# Designing a nanobody against integration host factor subunit alpha

Target, integration host factor subunit alpha: MGALTKAEMAERLYEELGLNKREAKELVELFFEEIRHALEENEQVKLSGFGNFDLRDKRQRPGRNPKTGEEIPITARRVVTFRPGQKLKARVEAYAGTKP

Starting nanobody: QVQLVESGGGLVQAGGSLRLSCAVSGRIYSFLPTGWFRQAPGKEREFVATIGWRSGIPLYADSVKGRFTISRDTAKNMVFLQMNSLKIEDTALYYCAVFNLLLLLFGVPRDDLDYWGQGTQVTVSS

Residues are numbered sequentially along each chain, without an antibody numbering scheme. All structures and outcomes here come from a prediction model, so real binding may differ.

The site is largely helical. The binder's CDR3 lies against the target's hydrophobic Met9, Leu13, Phe31 and Phe50. CDR2 meets the target's acidic Glu34, Glu41 and Glu43, while CDR1 reaches the strand from Val45 to Leu47. Each candidate is built from and compared with the baseline, the best design so far.

## 1. F31Q/R54V/L59N/L105V

How do these substitutions across the CDRs fare?

Prediction: A loss, and the model cannot place the binder reliably. The substitutions remove the binder's Phe31 ring from target Val45 and Leu47, and Arg54's salt bridges to target Glu41 and Glu43. Both leucines also give up hydrophobic surface, so no single cause stands out.

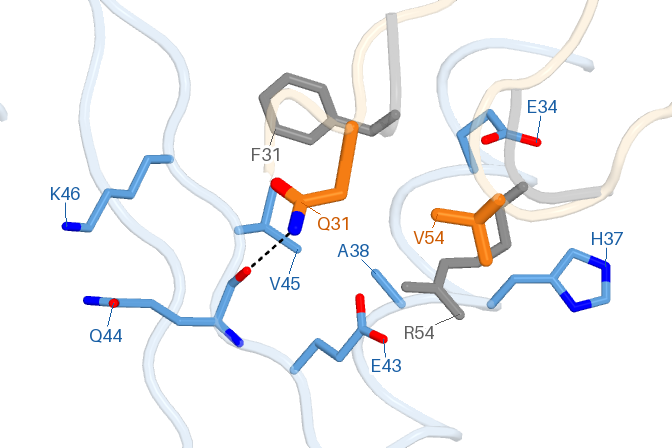
F31Q and R54V near target Glu34, Glu43 and Val45, with old side chains gray, new ones orange and target residues blue. The close-ups each come from a single predicted structure, whose polar contacts are dashed; the discussion ignores those that don't recur across predictions.

## 2. G52L/N100E/L105I/V108L

What happens with these CDR2 and CDR3 substitutions?

Prediction: A gain, making this the baseline. Binder Leu52 rests against target Leu30 and Glu34, which glycine only grazed. Glu100 hydrogen-bonds to the target's Ser48 backbone, Ile105 trades target Arg12 for Leu13, and Leu108 reaches target Leu88 and Arg91. Fuller packing probably helps, though the credit cannot be divided.

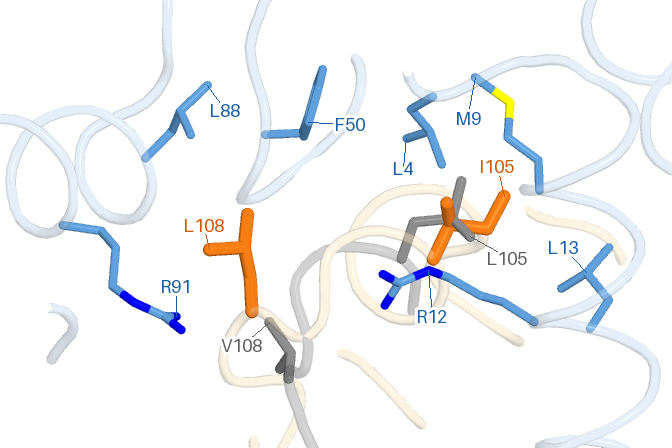
L105I and V108L among target Met9, Leu13, Leu88 and Arg91.

## 3. F99P/L102F

Does moving a phenylalanine within CDR3 help?

Prediction: The candidate ranks lower. Binder Pro99 still touches target Leu17, and Phe102 adds target Phe32 and Ile35 to leucine's contacts. However, the binder's Phe31 loses target Glu34 and Ile35. The new ring may displace it, or proline may strain the loop.

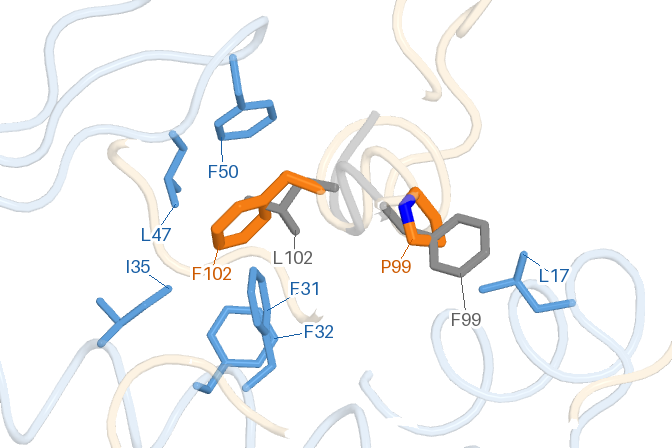
L102F and F99P with target Leu17, Phe31, Phe32 and Ile35.

## 4. Y29H/L102G/L104P/D112Q

What follows from these CDR1 and CDR3 substitutions?

Prediction: A weaker binder is expected. Binder Gly102 has no side chain to fill the space by target Phe31 and Phe50, and Pro104 loses target Leu13 and Leu17. Gln112 gives up the salt bridge to target Lys87, while His29 only skims target Ser48. Lost hydrophobic burial is a plausible cause.

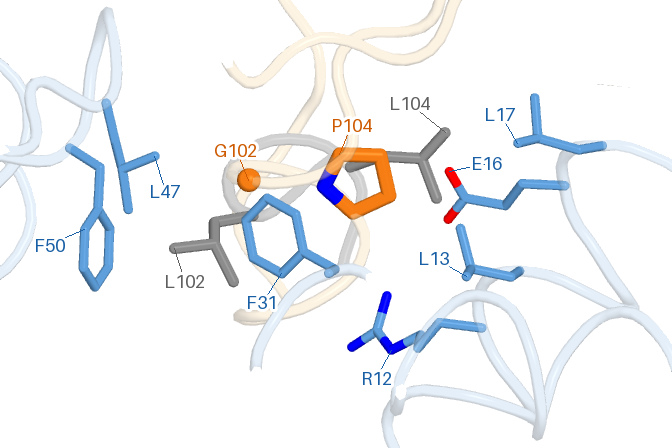
L104P and L102G beside target Leu13, Leu17, Phe31 and Phe50.

## 5. Y29S/I57T

What do smaller hydroxyl-bearing side chains do in CDR1 and CDR2?

Prediction: Essentially no change, so the baseline stays. Binder Ser29 replaces tyrosine's contact with target Ser48 by a hydrogen bond to the Lys46 backbone. Thr57, branched like isoleucine, keeps touching target Leu30.

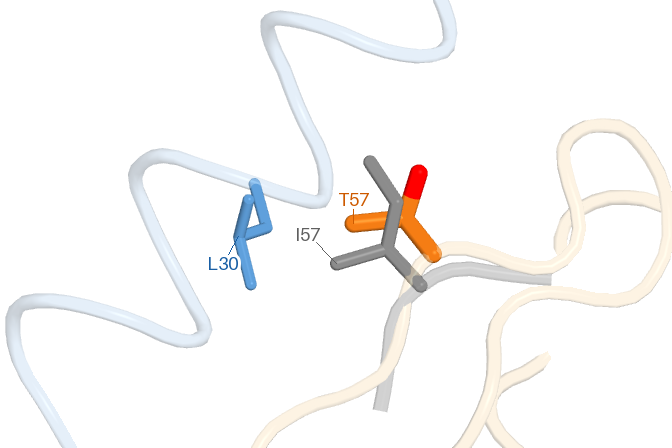
I57T next to target Leu30.

## 6. L104D/G107S

How does a more polar CDR3 compare?

Prediction: A large loss, with no dependable placement of the binder. Its Leu104 lay against target Leu13, Glu16 and Leu17, a greasy patch with an acidic edge that should suit aspartate poorly. Serine may also restrict the loop where Gly107 bonded to target Arg91.

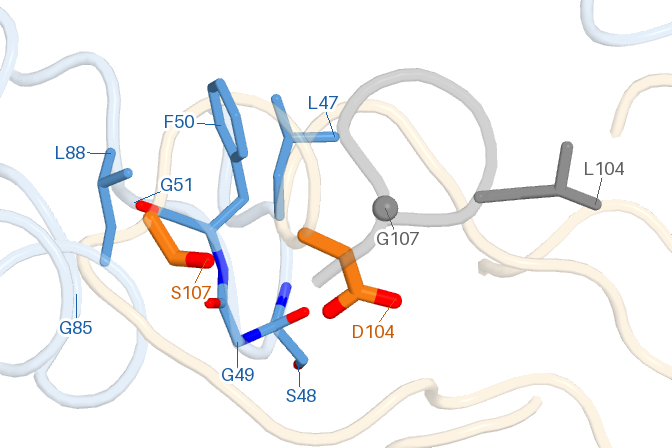
L104D and G107S overlaid on the baseline's pose, with target Leu47, Phe50 and Leu88.

## 7. L108M/L113Y

What about exchanging these two CDR3 leucines?

Prediction: The ranking is about level, and neither substitution is kept. Binder Met108 retains target Arg91 but loses Leu88, and Tyr113 finds no lasting partner where leucine touched target Ser48. These particular contacts appear dispensable.

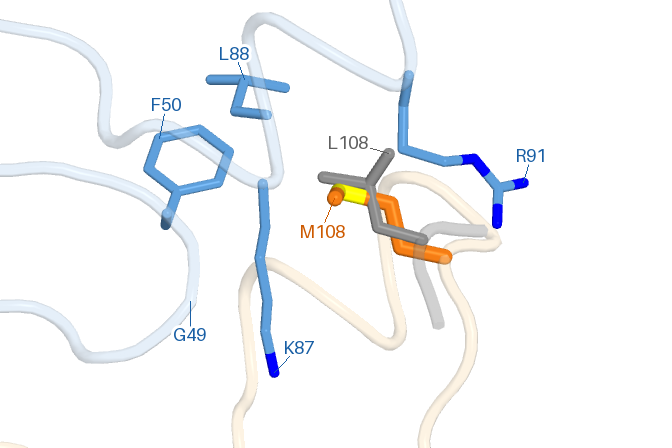
L108M near target Lys87, Leu88 and Arg91.

## 8. F99K/L103Y

How do lysine and tyrosine fare in CDR3?

Prediction: The candidate is far inferior by the score. Binder Lys99 leaves target Leu17, which phenylalanine covered. Tyr103 merely brushes target Gly49 and Lys87, whereas leucine sat against Gly49 and Phe50. Both substitutions give up hydrophobic contact, and framework contacts also shift.

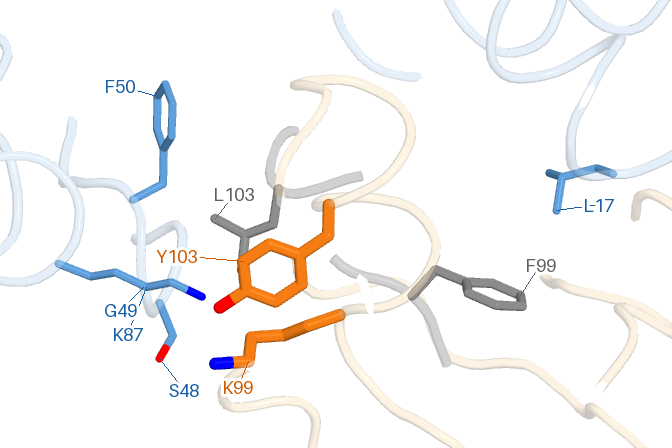
L103Y and F99K with target Leu17, Gly49, Phe50 and Lys87.

## 9. Y29H/F31I/L52R/L113H

What is the effect of substitutions in every CDR?

Prediction: A much weaker binder is expected, and its position is uncertain. Isoleucine may not span target Ile35, Ala38, Val45 and Leu47 as the binder's Phe31 did. Arg52 brings charge where leucine met target Leu30, and both histidines replace residues that touched target Ser48.

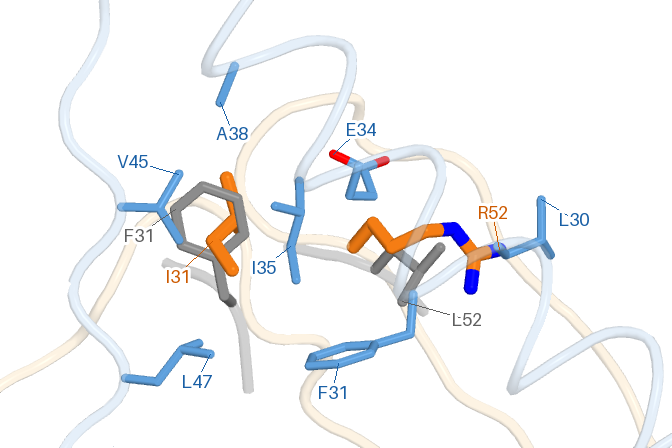
F31I and L52R near target Leu30, Glu34, Ile35 and Leu47.

## 10. P33V/I57T

What does this pair in CDR1 and CDR2 do?

Prediction: The candidate ranks higher and becomes the baseline. Binder Pro33 hardly reached target Leu27, but Val33 contacts target Phe31, as Leu52 now does too. Thr57 stays on target Leu30, and Arg54 gains a salt bridge to target Glu34. Since I57T brought no gain alongside Y29S, valine is the likelier contributor, although it is never tested alone.

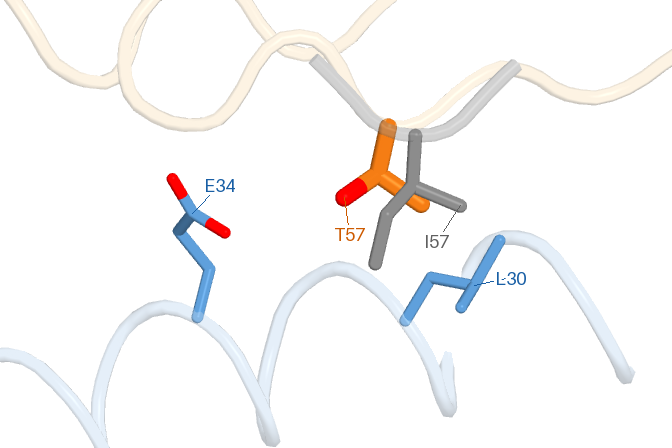
I57T beside target Leu30 and Glu34.

## 11. L52Y/L101S/L102N/F106M

How does this set in CDR2 and CDR3 compare?

Prediction: A large loss, with the complex left unresolved. Binder Leu52, Leu101 and Leu102 all touched target Phe31, and Phe106 covered target Leu4 and Phe50. Small polar serine and asparagine are probably poor partners for this oily surface, and tyrosine may crowd it.

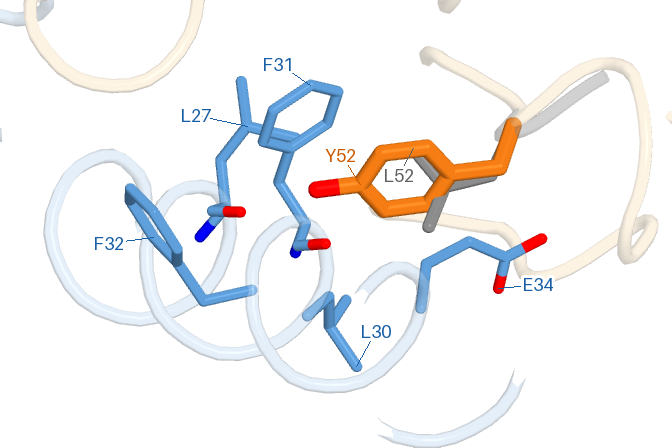
L52Y superimposed on the baseline's pose, near target Leu30, Phe31 and Glu34.

## 12. T57I/L101I/L103Y/I105W

What comes of pairing isoleucines with large aromatic side chains?

Prediction: The candidate ranks far lower. Binder Trp105 extends to target Val28, Phe31 and Phe32, and Tyr103 bonds to the target's Ser48 and Gly49 backbone but loses Phe50. Ile57 keeps target Leu30, while Ile101 loses target Leu27. Binder Val33 and Leu52 also leave target Phe31, suggesting that the added bulk disturbs the wider fit.

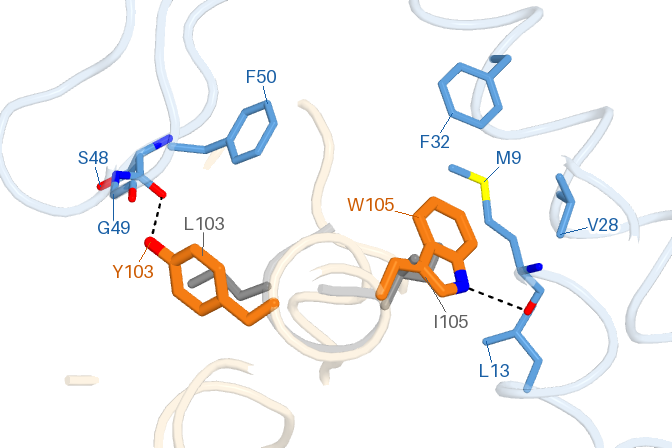
I105W and L103Y among target Met9, Phe32, Gly49 and Phe50.

## 13. L52R/L59K/L103Y/P109E

What happens when charged residues accompany a tyrosine?

Prediction: Much weaker binding is expected, and the model settles on no reliable arrangement. Binder Arg52 and Lys59 replace leucines that covered target Leu30, Phe31 and Leu27, and nearby glutamates may not repay the cost of burying charge. Tyr103 replaces a partner of target Phe50, and Glu109 a proline that rested on target Lys87.

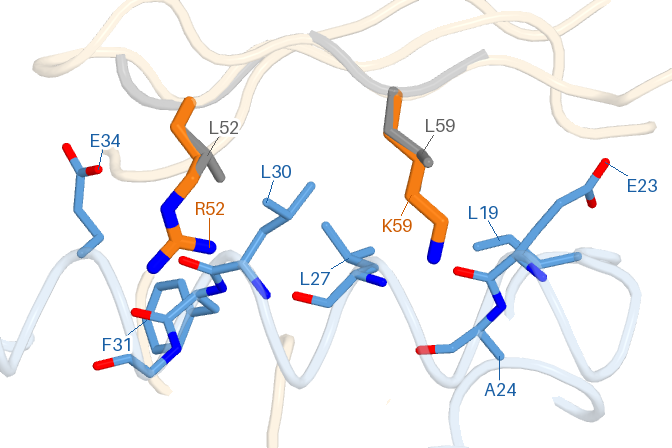
L52R and L59K placed on the baseline's pose, with target Leu27, Leu30 and Glu34.

## 14. S55V/F106L

How do aliphatic side chains serve at these positions?

Prediction: A loss. Binder Val55 touches target Glu34 but lacks the hydrogen bonds serine made to it. Leu106 keeps target Phe50 without reaching Leu4. Either could matter, as could Val33 and Leu52 slipping off target Phe31.

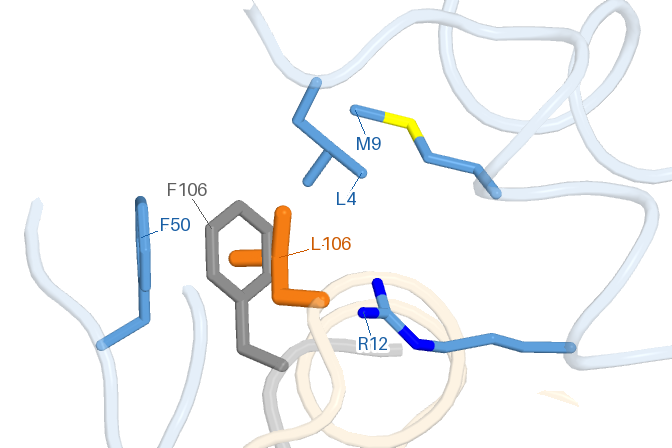
F106L near target Leu4, Met9 and Phe50.

## 15. R54K/G107E

What do lysine in CDR2 and glutamate in CDR3 change?

Prediction: Little difference, and the baseline stands. Binder Lys54 keeps the salt bridge to target Glu43 but not those to Glu34 and Glu41. Glu107 preserves the backbone bond to target Arg91. Arginine's full network seems unnecessary here, and so does glycine's flexibility.

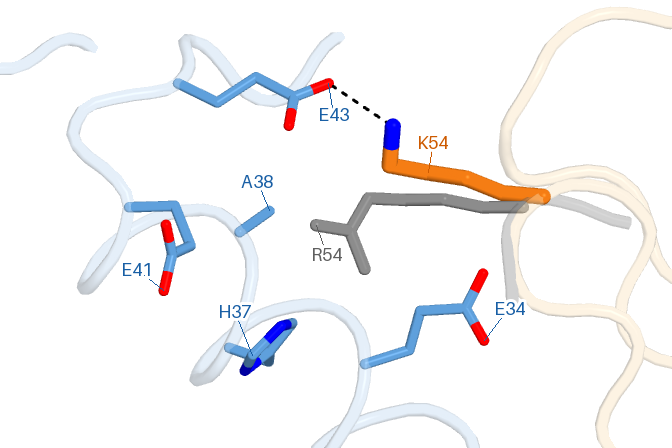
R54K facing target Glu34, Glu41 and Glu43.

## 16. Y29E/S55E/L59V/L102F

How do glutamates combine with resized hydrophobic residues?

Prediction: The candidate is inferior by the score. Binder Glu29 bonds to target Ser48, and Val59 keeps target Glu26 and Leu27. Glu55 bonds to target His37 but sits near Glu34, which may repel it. Phe102 again spreads to target Ile35, while CDR3 loses backbone bonds to target Lys87 and Arg91.

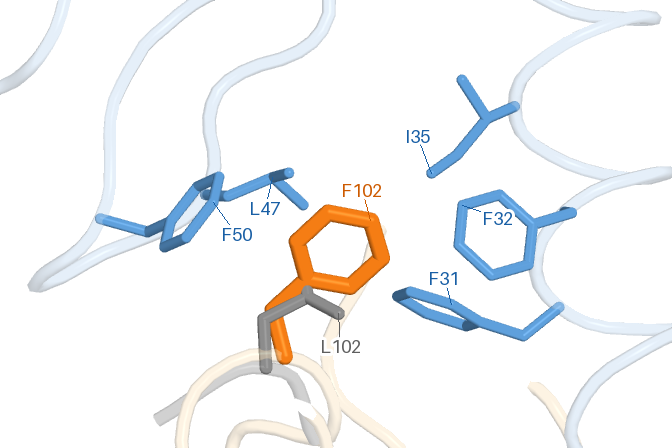
L102F among target Phe31, Phe32, Ile35 and Phe50.

## The best design

Candidate 10 is the best overall, carrying P33V/G52L/I57T/N100E/L105I/V108L. It ranks far above the starting nanobody, and its predicted interface is moderately confident.

Final sequence: QVQLVESGGGLVQAGGSLRLSCAVSGRIYSFLVTGWFRQAPGKEREFVATILWRSGTPLYADSVKGRFTISRDTAKNMVFLQMNSLKIEDTALYYCAVFELLLLIFGLPRDDLDYWGQGTQVTVSS

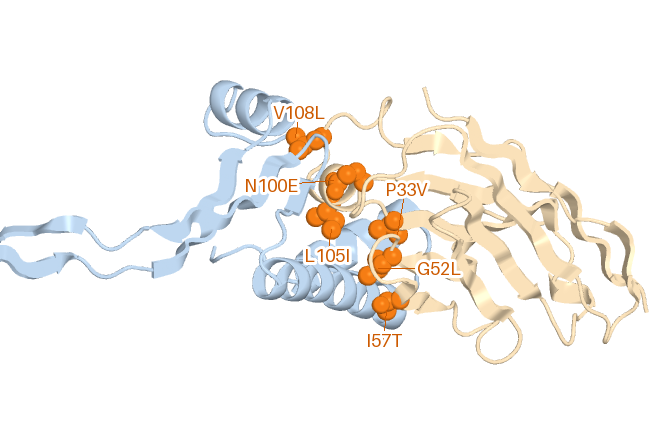
The whole final complex, with the target pale blue, the binder pale orange and side chains that differ from the start as orange spheres.

## What this target wants

The predictions favor hydrophobic coverage of the target's Leu13, Leu17, Phe31 and Phe50. In the binder, that means medium aliphatic side chains at 33, 52 and 101 through 105, with phenylalanine at 31, 99 and 106. At the polar edges, they favor a positive residue at binder position 54, serine at 55 beside target Glu34, and Asp112 opposite target Lys87. Binder positions 57, 107, 108 and 113 appear more tolerant.

Substitutions always came in groups, so these preferences are inferences. The predictions argue against charged or small polar residues on the hydrophobic surface, and against extra bulk within it. Every candidate with arginine or tyrosine at binder position 52, phenylalanine at 102, tyrosine at 103 or tryptophan at 105 ranks lower, even when it makes new contacts.